The target is a stress-response A/B barrel domain-containing protein from Desulfovibrionaceae.

Target sequence: MLKHIVWWTLKDEAEGATGAENGRKMLEMLRGLEGRIPSLRSIDVSMEFLGSTTEPCQIILLSTHDDAEGLKAYAEHPEHMKCVEFIKKIVASRKAIDFIV

Starting nanobody, numbered sequentially along the chain: QVQLQESGGGLVQAGGSLRLSCAAAGRPISDFFMGWFRQAPGKEREFVGTMGAFLGTTYYADSVKGRFIISRDNAKNTVYLQMNSLKPEDTAVYYCAADQDASLSTGFTDYWGQGTQVTVSS

Folding the sequences together gives this model.
């Protein structure tokens, strides 16, 4: 099983909206992928962080896939590609970790 | 590093067709999600379409879906934009772009071409 973790910070303003407004839209779009991409086994997305958080982060995603091929199929799925084209406009930074369990 | 150069722009009558080419040098286009963007005078650059690196899946903006077709020729290291049923509102500078891995990358479009002008007369 492969786990894909991504966390972002957002531009203060982009696409005629604040970072907070764009983050909520991004959250809805990413959560909406659940059940629509066969290689996406599970997805969790959040904008709610505890004070113990040490990394600069405004939105985080955790997804699970069977393997690297499943992650590639997820990356190239049209519904995901649609999300990515919006995310690119509103994101200030992105970090990712992919690991096997 | 990859260098991108668009060609094939020009003047075309409304309802006509035009094919743009984007020649790449330095790295294979199969390493990238290849994309097309456009910018009309006084407007922001807008997404036109993209083709995935792994399966060649295409995704298009609603404004061009059904009229524009992205294809590639890996042997020539070139990606194409076939533009059919052109409208005056398609008038713009068209840019080729490469993103190393949209899902696994830095979240930015990594490389841009210089652009080619397309003008659609009514």
């Amino acid at each position: 099983m492969l786990k894909h973790i991504v966390w972002w910070t957002l531009k203060d303003e982009a696409e005629g909206a604040t970072g907070a407004e764009n983050g909520r839209k991004m959250l809805e779009m990413l959560r909406g992928l659940e059940g629509r991409i066969p290689s996406l086994r599970s997805i969790d997305v959040s904008m709610e962080f505890l004070g113990s958080t040490t990394e600069p982060c405004q939105i985080i995603l955790l997804s699970t896939h069977d393997d690297a091929e499943g992650l590639k199929a997820y990356a190239e799925h049209p519904e995901h590609m649609k999300c990515v084209e919006f995310i690119k406009k509103i994101v200030a930074s992105r970090k990712a970790i992919d690991f096997i369990v | 590093q990859v260098q991108l150069q668009e060609s094939g722009g020009g003047l075309v009558q409304a309802g006509g067709s035009l094919r743009l080419s984007c020649a790449a040098a330095g790295r294979p286009i199969s390493d990238f999600f290849m994309g097309w963007f456009r910018q009309a005078p006084g407007k922001e650059r807008e997404f036109v379409g993209t083709m995935g690196a792994f399966l060649g899946t295409t995704y298009y903006a609603d404004s061009v879906k059904g009229r524009f077709i992205i294809s590639r020729d890996n042997a020539k290291n070139t990606v194409y934009l076939q533009m059919n049923s052109l409208k005056p509102e398609d008038t713009a500078v068209y840019y080729c772009a490469a993103d190393q891995d949209a899902s696994l990358s830095t979240g930015f479009t990594d490389y841009w071409g210089q652009g080619t002008q397309v003008t659609v007369s009514s």

All structures and binding outcomes here are computed predictions, not laboratory measurements.

Q: What is the expected binding outcome of changing the binder's Leu55 to Tyr and Ser105 to Gly?

A: Probably greatly diminished binding, so the starting nanobody remains the working design. Leu55 in CDR2 rests against target Glu76 and hydrogen-bonds to it through the backbone, while the backbone of Ser105 in CDR3 bonds to target Arg94. The mutant cannot be placed reliably on the target, and neither change can be blamed alone.

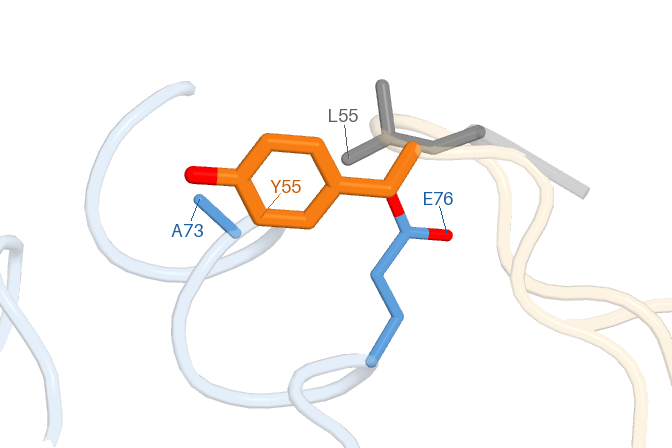
Leu55 to Tyr, with the old side chain gray, the new one orange, and target Ala73 and Glu76 blue. Dashes in these pictures mark polar contacts in a single prediction; the description keeps to bonds found in a majority of the models.

Q: Give me a call on Phe54 to Asn with Ser103 to Gln: keep, cut, or indifferent?

A: Cut; predicted binding worsens sharply. Phe54 in CDR2 lies against target Lys72 and Glu76, and Ser103 in CDR3 meets target Ala75. The mutant has no dependable bound position. Asn may cover too little of the helix, or the longer Gln may be crowded.

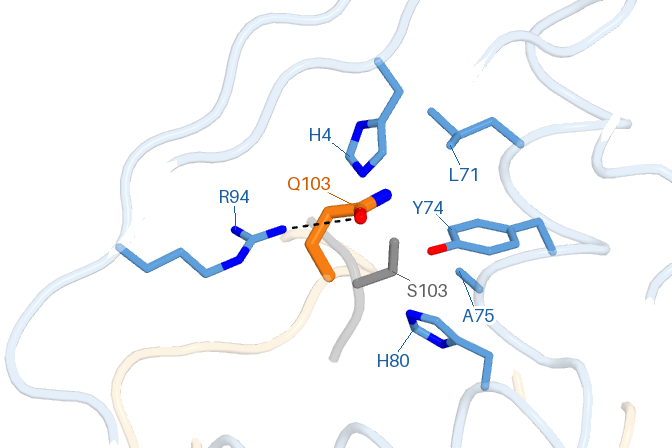
Ser103 to Gln, with target His4, Leu71, Tyr74, Ala75, His80 and Arg94.

Q: Is Tyr59 to Val with Phe108 to Leu harmful or helpful?

A: Very harmful, the prediction suggests. Tyr59 in CDR2 leans on target Met81 and Lys82, whereas Phe108 in CDR3 only grazes target Lys88 and Ala92. The new contacts are uncertain, but a short Val may fail to reach the surface that Tyr covers.

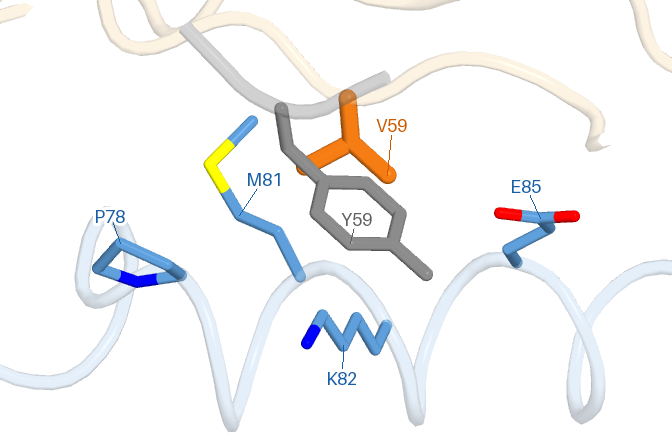
Tyr59 to Val, with target Pro78, Met81, Lys82 and Glu85.

Q: Would Gly56 to Asn with Tyr59 to Trp be a step backward for this binder?

A: Yes, modelled binding worsens greatly. The backbone of Gly56 in CDR2 bonds to target Glu76, and Tyr59 covers target Met81 and Lys82. No convincing complex emerges for the mutant. The loop may need glycine's freedom to turn tightly, or Trp may be too bulky.

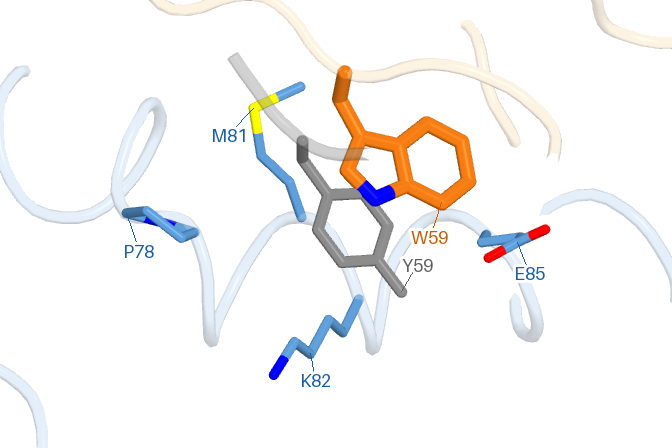
Tyr59 to Trp, with target Pro78, Met81, Lys82 and Glu85.

Q: What is the expected binding outcome of Phe54 to Tyr with Phe108 to Leu?

A: Probably unchanged binding, so the working design stays. Tyr54 reproduces Phe's packing against target Lys72 and Glu76 and its backbone bond to Glu76, with no evident partner for the added hydroxyl. Leu108 remains peripheral, brushing target Lys88, Val91 and Ala92.

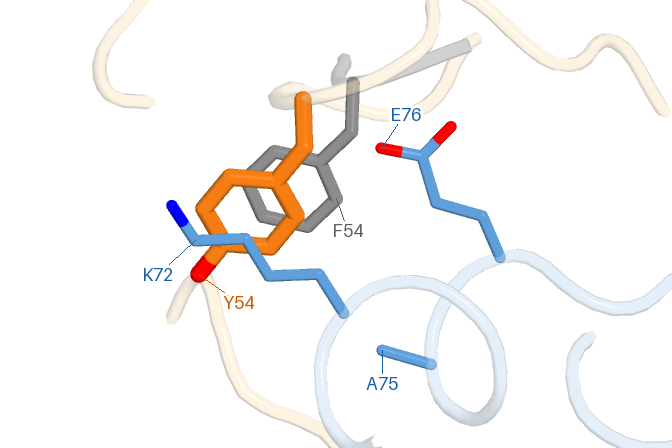
Phe54 to Tyr, with target Lys72, Ala75 and Glu76.

Q: Give me a call on Phe33 to Tyr with Phe54 to Met: keep, cut, or indifferent?

A: Cut; computed binding is far worse. Phe33 in CDR1 sits against target Ala75, Glu76 and Met81, and Phe54 against target Lys72 and Glu76. The mutant's placement is unresolved. Burying a hydroxyl at 33 could be costly, as could trading a rigid ring for a flexible chain at 54.

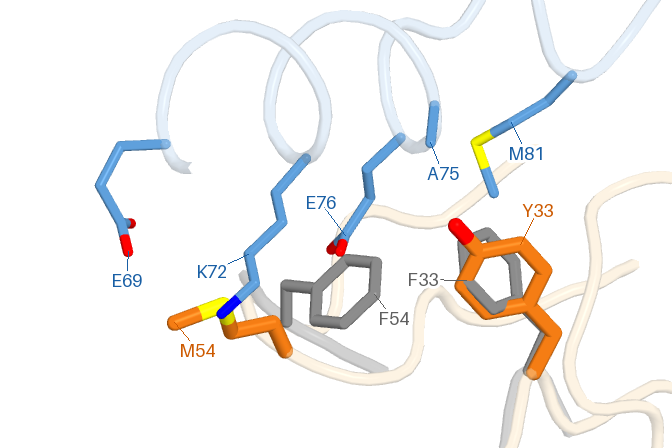
Phe33 to Tyr and Phe54 to Met, overlaid on the earlier pose, with target Lys72, Ala75, Glu76 and Met81.

Q: Is Phe108 to Leu with Thr109 to Ala harmful or helpful?

A: Predicted to be very harmful. Both original CDR3 residues merely skim target Lys88, with Phe108 also near target Ala92, yet the mutant cannot be positioned with confidence. These contacts do not explain the loss. Leu108 is tolerated alongside Tyr54, so suspicion falls on Ala109 or the combination.

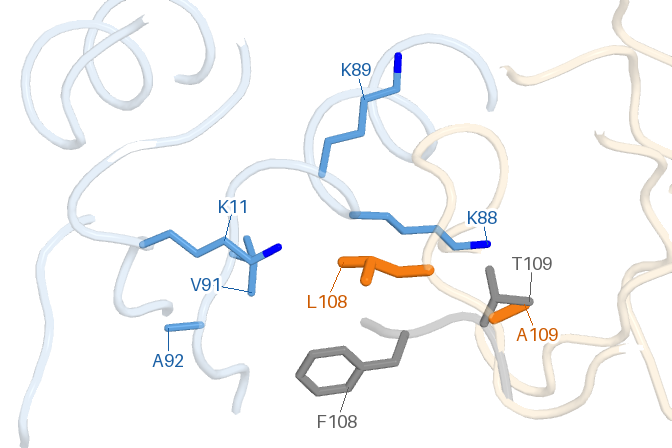
Phe108 to Leu and Thr109 to Ala, overlaid on the earlier pose, with target Lys88, Val91 and Ala92.

Q: Would Phe54 to Trp with Ser105 to Gly be a step backward?

A: No, a predicted step forward, and both changes enter the working design. Trp54 keeps the contacts with target Lys72 and Glu76, and its larger ring may cover their aliphatic stems better. Gly105 gives up the backbone bond to target Arg94 and only brushes that residue and target Trp8, His80 and Val84. Meanwhile, binder Phe108 settles against target Ala92. Either change could account for the gain.

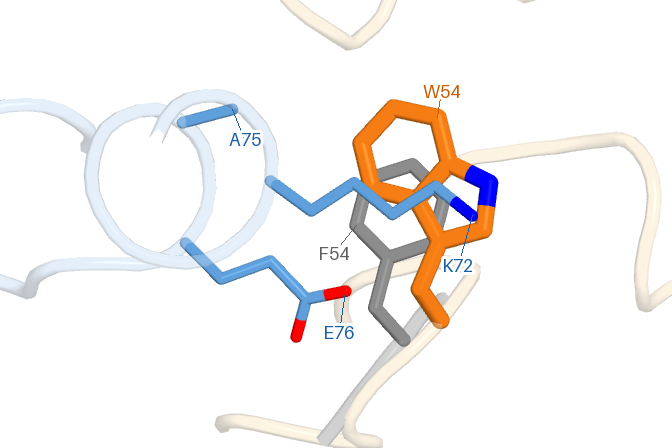
Phe54 to Trp, with target Lys72, Ala75 and Glu76.

Q: What is the expected binding outcome of Asp99 to Gly with Phe108 to Tyr?

A: Probably much weaker binding. Asp99 in CDR3 forms a salt bridge with target Lys88, and Phe108 rests on target Ala92. The mutant yields no trustworthy complex. Gly cannot supply the charge pair, a plausible cause, although the new hydroxyl at 108 may also matter.

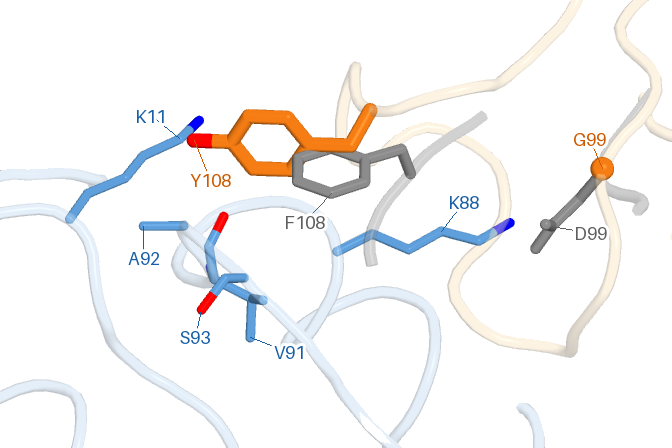
Asp99 to Gly and Phe108 to Tyr, overlaid on the earlier pose, with target Lys88, Val91 and Ala92.

Q: Give me a call on Ala53 to Pro with Thr57 to Ser: keep, cut, or indifferent?

A: Keep; predicted binding improves, and both CDR2 changes are carried forward. Pro53, lacking an amide hydrogen, trades Ala's backbone bond to target Glu76 for packing against it. Ser57 retains Thr's hydrogen bonds to Glu76 and also bonds to that residue's backbone, but no longer leans on target Pro78 and Met81.

Elsewhere, binder Leu55 gains contact with target Ala73 and binder Tyr59 with target Glu85, while binder Thr106 leaves target Ile87. Together, the rigid Pro and smaller Ser may seat the loop better.

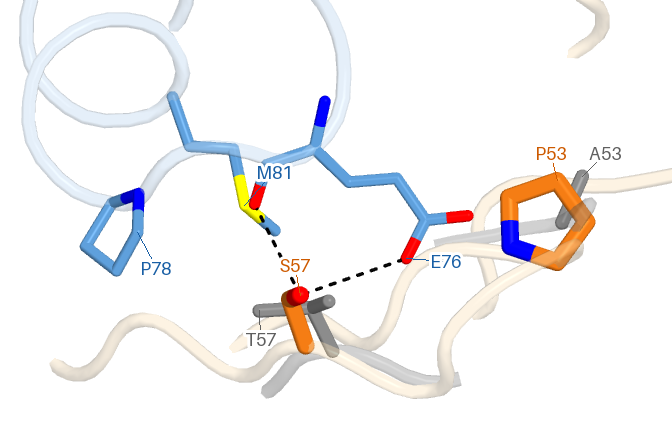
Ala53 to Pro and Thr57 to Ser, with target Glu76, Pro78 and Met81.

Q: Is Thr58 to Ser with Tyr59 to Asn harmful or helpful?

A: Strongly harmful, as modelled. Thr58 in CDR2 hardly reaches target Pro78 and Met81, but Tyr59 spans target Met81, Lys82 and Glu85. Where the mutant sits is unclear. Replacing that broad ring with a small amide seems the likelier problem.

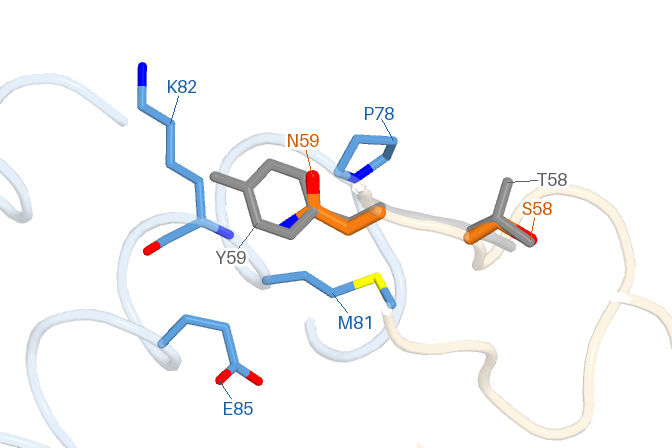
Thr58 to Ser and Tyr59 to Asn, overlaid on the earlier pose, with target Pro78, Met81, Lys82 and Glu85.

Q: Would Leu55 to His with Ala102 to Gln be a step backward?

A: No, the prediction is more like standing still, and neither change is kept. His55 holds Leu's contacts with target Glu76 but loses target Ala73. In CDR3, where Ala102 has no consistent partner, Gln meets target Val84 and bonds through its backbone to target Arg94. The gains and loss may cancel.

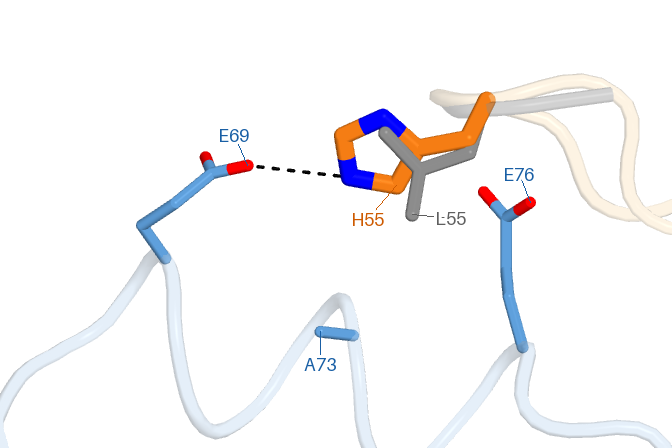
Leu55 to His, with target Glu69, Ala73 and Glu76.

Q: What is the expected binding outcome of Phe33 to His with Trp54 to Phe?

A: Probably severely diminished binding. Phe33 covers target Ala75, Glu76 and Met81, and Trp54 covers target Lys72 and Glu76; the mutant's contacts cannot be assigned reliably. Since Phe54 serves in the starting design, the more polar His33 facing a partly nonpolar patch is the stronger suspect.

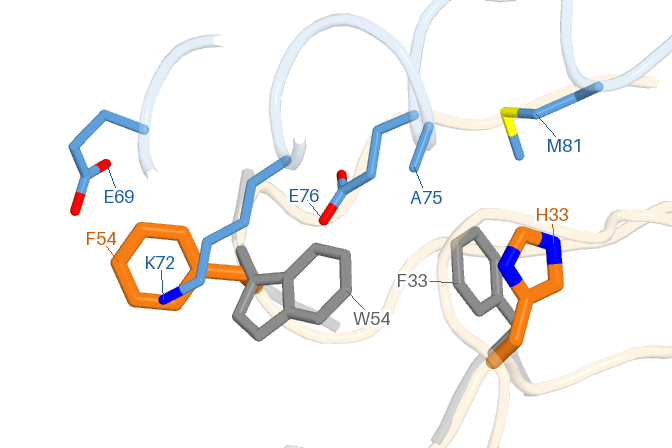
Phe33 to His and Trp54 to Phe, overlaid on the earlier pose, with target Lys72, Ala75, Glu76 and Met81.

Q: Give me a call on Trp54 to Glu with Gly105 to Tyr: keep, cut, or indifferent?

A: Cut; expected binding falls steeply. Glu54 gains a salt bridge with target Lys72, and Tyr105 turns a glancing contact with target Arg94 into a backbone bond. However, Trp's packing against target Glu76 disappears, as does the bond from binder Ser57's backbone to that residue. A surface salt bridge may be poor compensation for a large ring, especially when it brings negative charge near another acid.

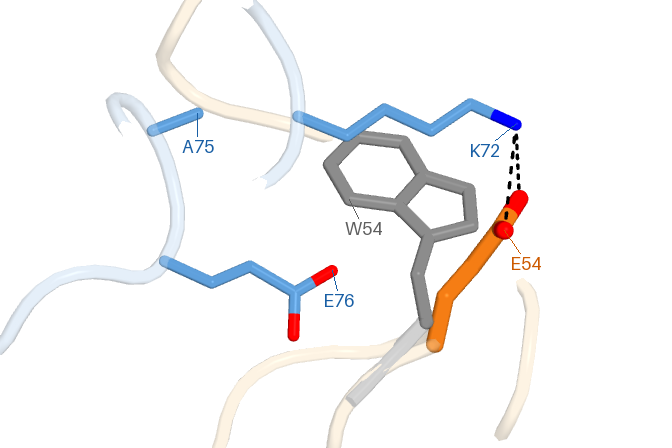
Trp54 to Glu, with target Lys72, Ala75 and Glu76.

Q: Is Asp99 to Leu with Thr106 to Asn harmful or helpful?

A: Very harmful, according to the prediction. Asp99 pairs with target Lys88, while Thr106 in CDR3 has no lasting target contact. The mutant finds no well-defined position. Another large loss on removing Asp99 suggests that its salt bridge matters, though neither mutant isolates it.

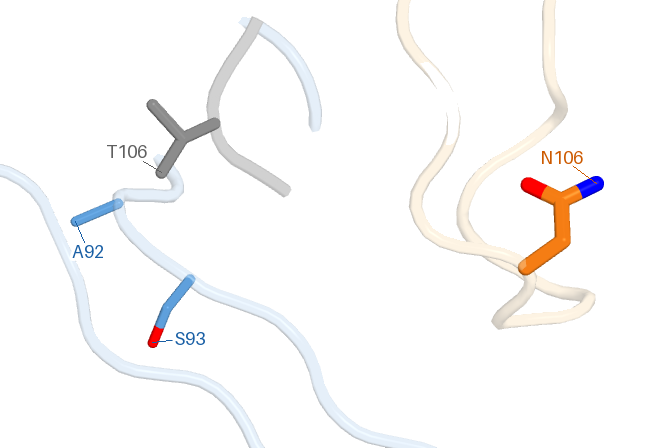
Thr106 to Asn, overlaid on the earlier pose, with target Ala92 and Ser93.

Q: Would Leu55 to Tyr with Gly107 to Glu be a step backward?

A: No, a step forward in computed binding, and both changes join the working design. Tyr55 keeps Leu's contacts with target Ala73 and Glu76, adds packing against target Lys72, and hydrogen-bonds to the side chain and backbone of target Glu69. Position 107 in CDR3 has no regular partner before or after.

The contacts point to Tyr's long, hydroxyl-tipped ring, without excluding a role for Glu107. Yet Tyr55 and Gly105, now both present, fare badly together in the first mutant, so their value apparently depends on the surrounding sequence.

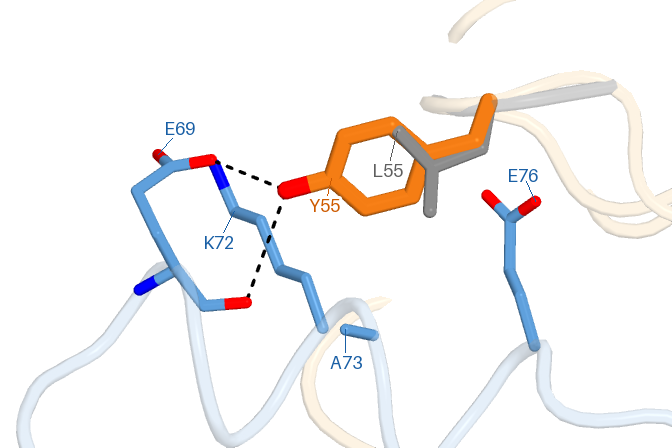
Leu55 to Tyr, with target Glu69, Lys72, Ala73 and Glu76.

Q: What is the expected binding outcome of Phe33 to Trp with Gly105 to Arg?

A: Probably far weaker binding. Like Phe, Trp33 meets target Ala75, Glu76 and Met81, but binder Pro53 loses its packing against Glu76. Arg105 grazes target Arg94, as Gly does, and also target Lys88. The larger ring may nudge CDR2 aside, or these positive neighbours may repel Arg105.

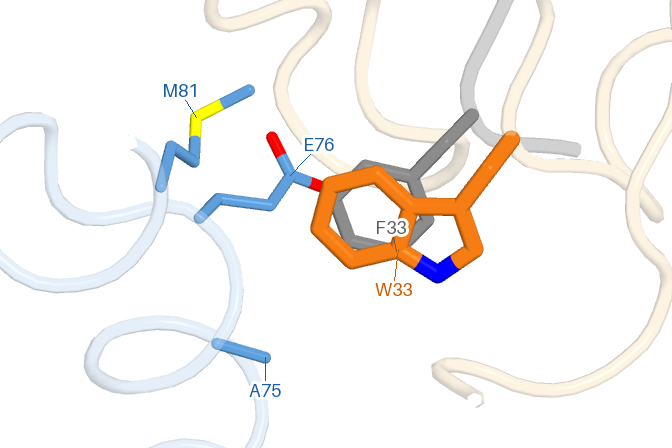
Phe33 to Trp, with target Ala75, Glu76 and Met81.

Q: Give me a call on Gly105 to Ser with Glu107 to Asp: keep, cut, or indifferent?

A: Indifferent; predicted binding is about flat, and the working design stands. Ser105 restores the backbone bond to target Arg94, while Asp107, like Glu, makes no persistent contact. That bond seems to bring little net benefit.

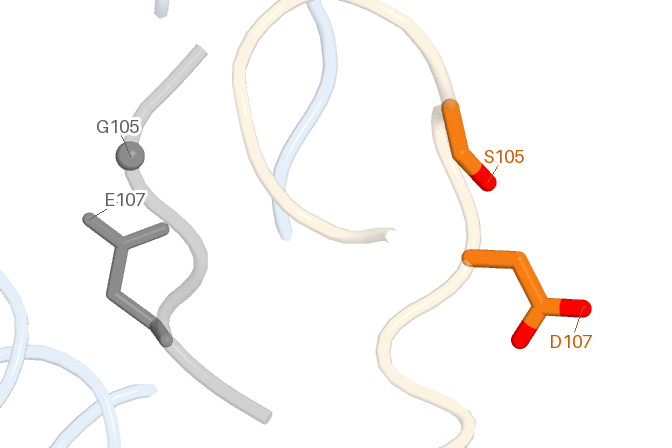
Gly105 to Ser and Glu107 to Asp, with the old binder overlaid on the new pose and no target residue close enough to draw.

The best design carries Pro53, Trp54, Tyr55, Ser57, Gly105 and Glu107. It is predicted to bind far better than the start, with a confidently modelled interface.

Final sequence: QVQLQESGGGLVQAGGSLRLSCAAAGRPISDFFMGWFRQAPGKEREFVGTMGPWYGSTYYADSVKGRFIISRDNAKNTVYLQMNSLKPEDTAVYYCAADQDASLGTEFTDYWGQGTQVTVSS

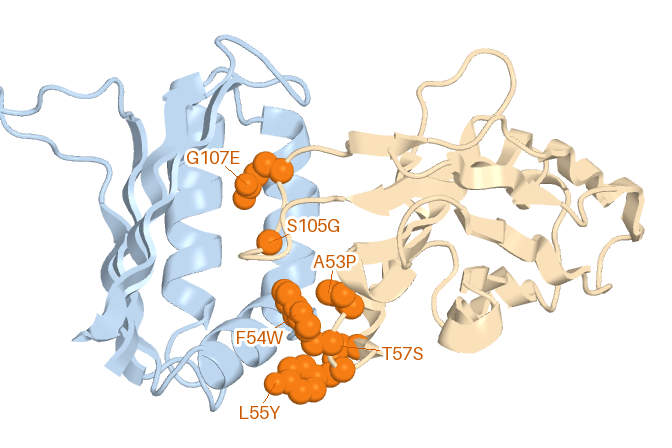
The final complex, with the target pale blue, the binder pale orange, and side chains that differ from the start as orange spheres.

The predictions favor a binder whose CDR2 cradles target Glu76, with backbone hydrogen bonds from positions 54 to 57 and Pro53 packed alongside. They favor an aromatic ring at 54, Trp in the best design, over target Lys72 and Glu76. In this setting, Tyr55 reaches target Glu69, followed by the small Gly56 and Ser57.

Around that loop, the favored binder retains Phe33 against target Ala75, Glu76 and Met81, Tyr59 across target Met81, Lys82 and Glu85, and an acidic Asp99 opposite target Lys88. Binder Phe47, Thr50 and Leu104 add packing against target Glu85, Met81 and Leu71 respectively, though no mutant tests them.

With the caution that every change comes paired with another, the predictions argue against nonaromatic residues at 54, larger or more polar rings at 33, replacing Tyr59, removing the charge at 99, and bulky residues at 105. They favor preserving the fit around target Glu76 over adding a salt bridge or hydrogen bond at its expense.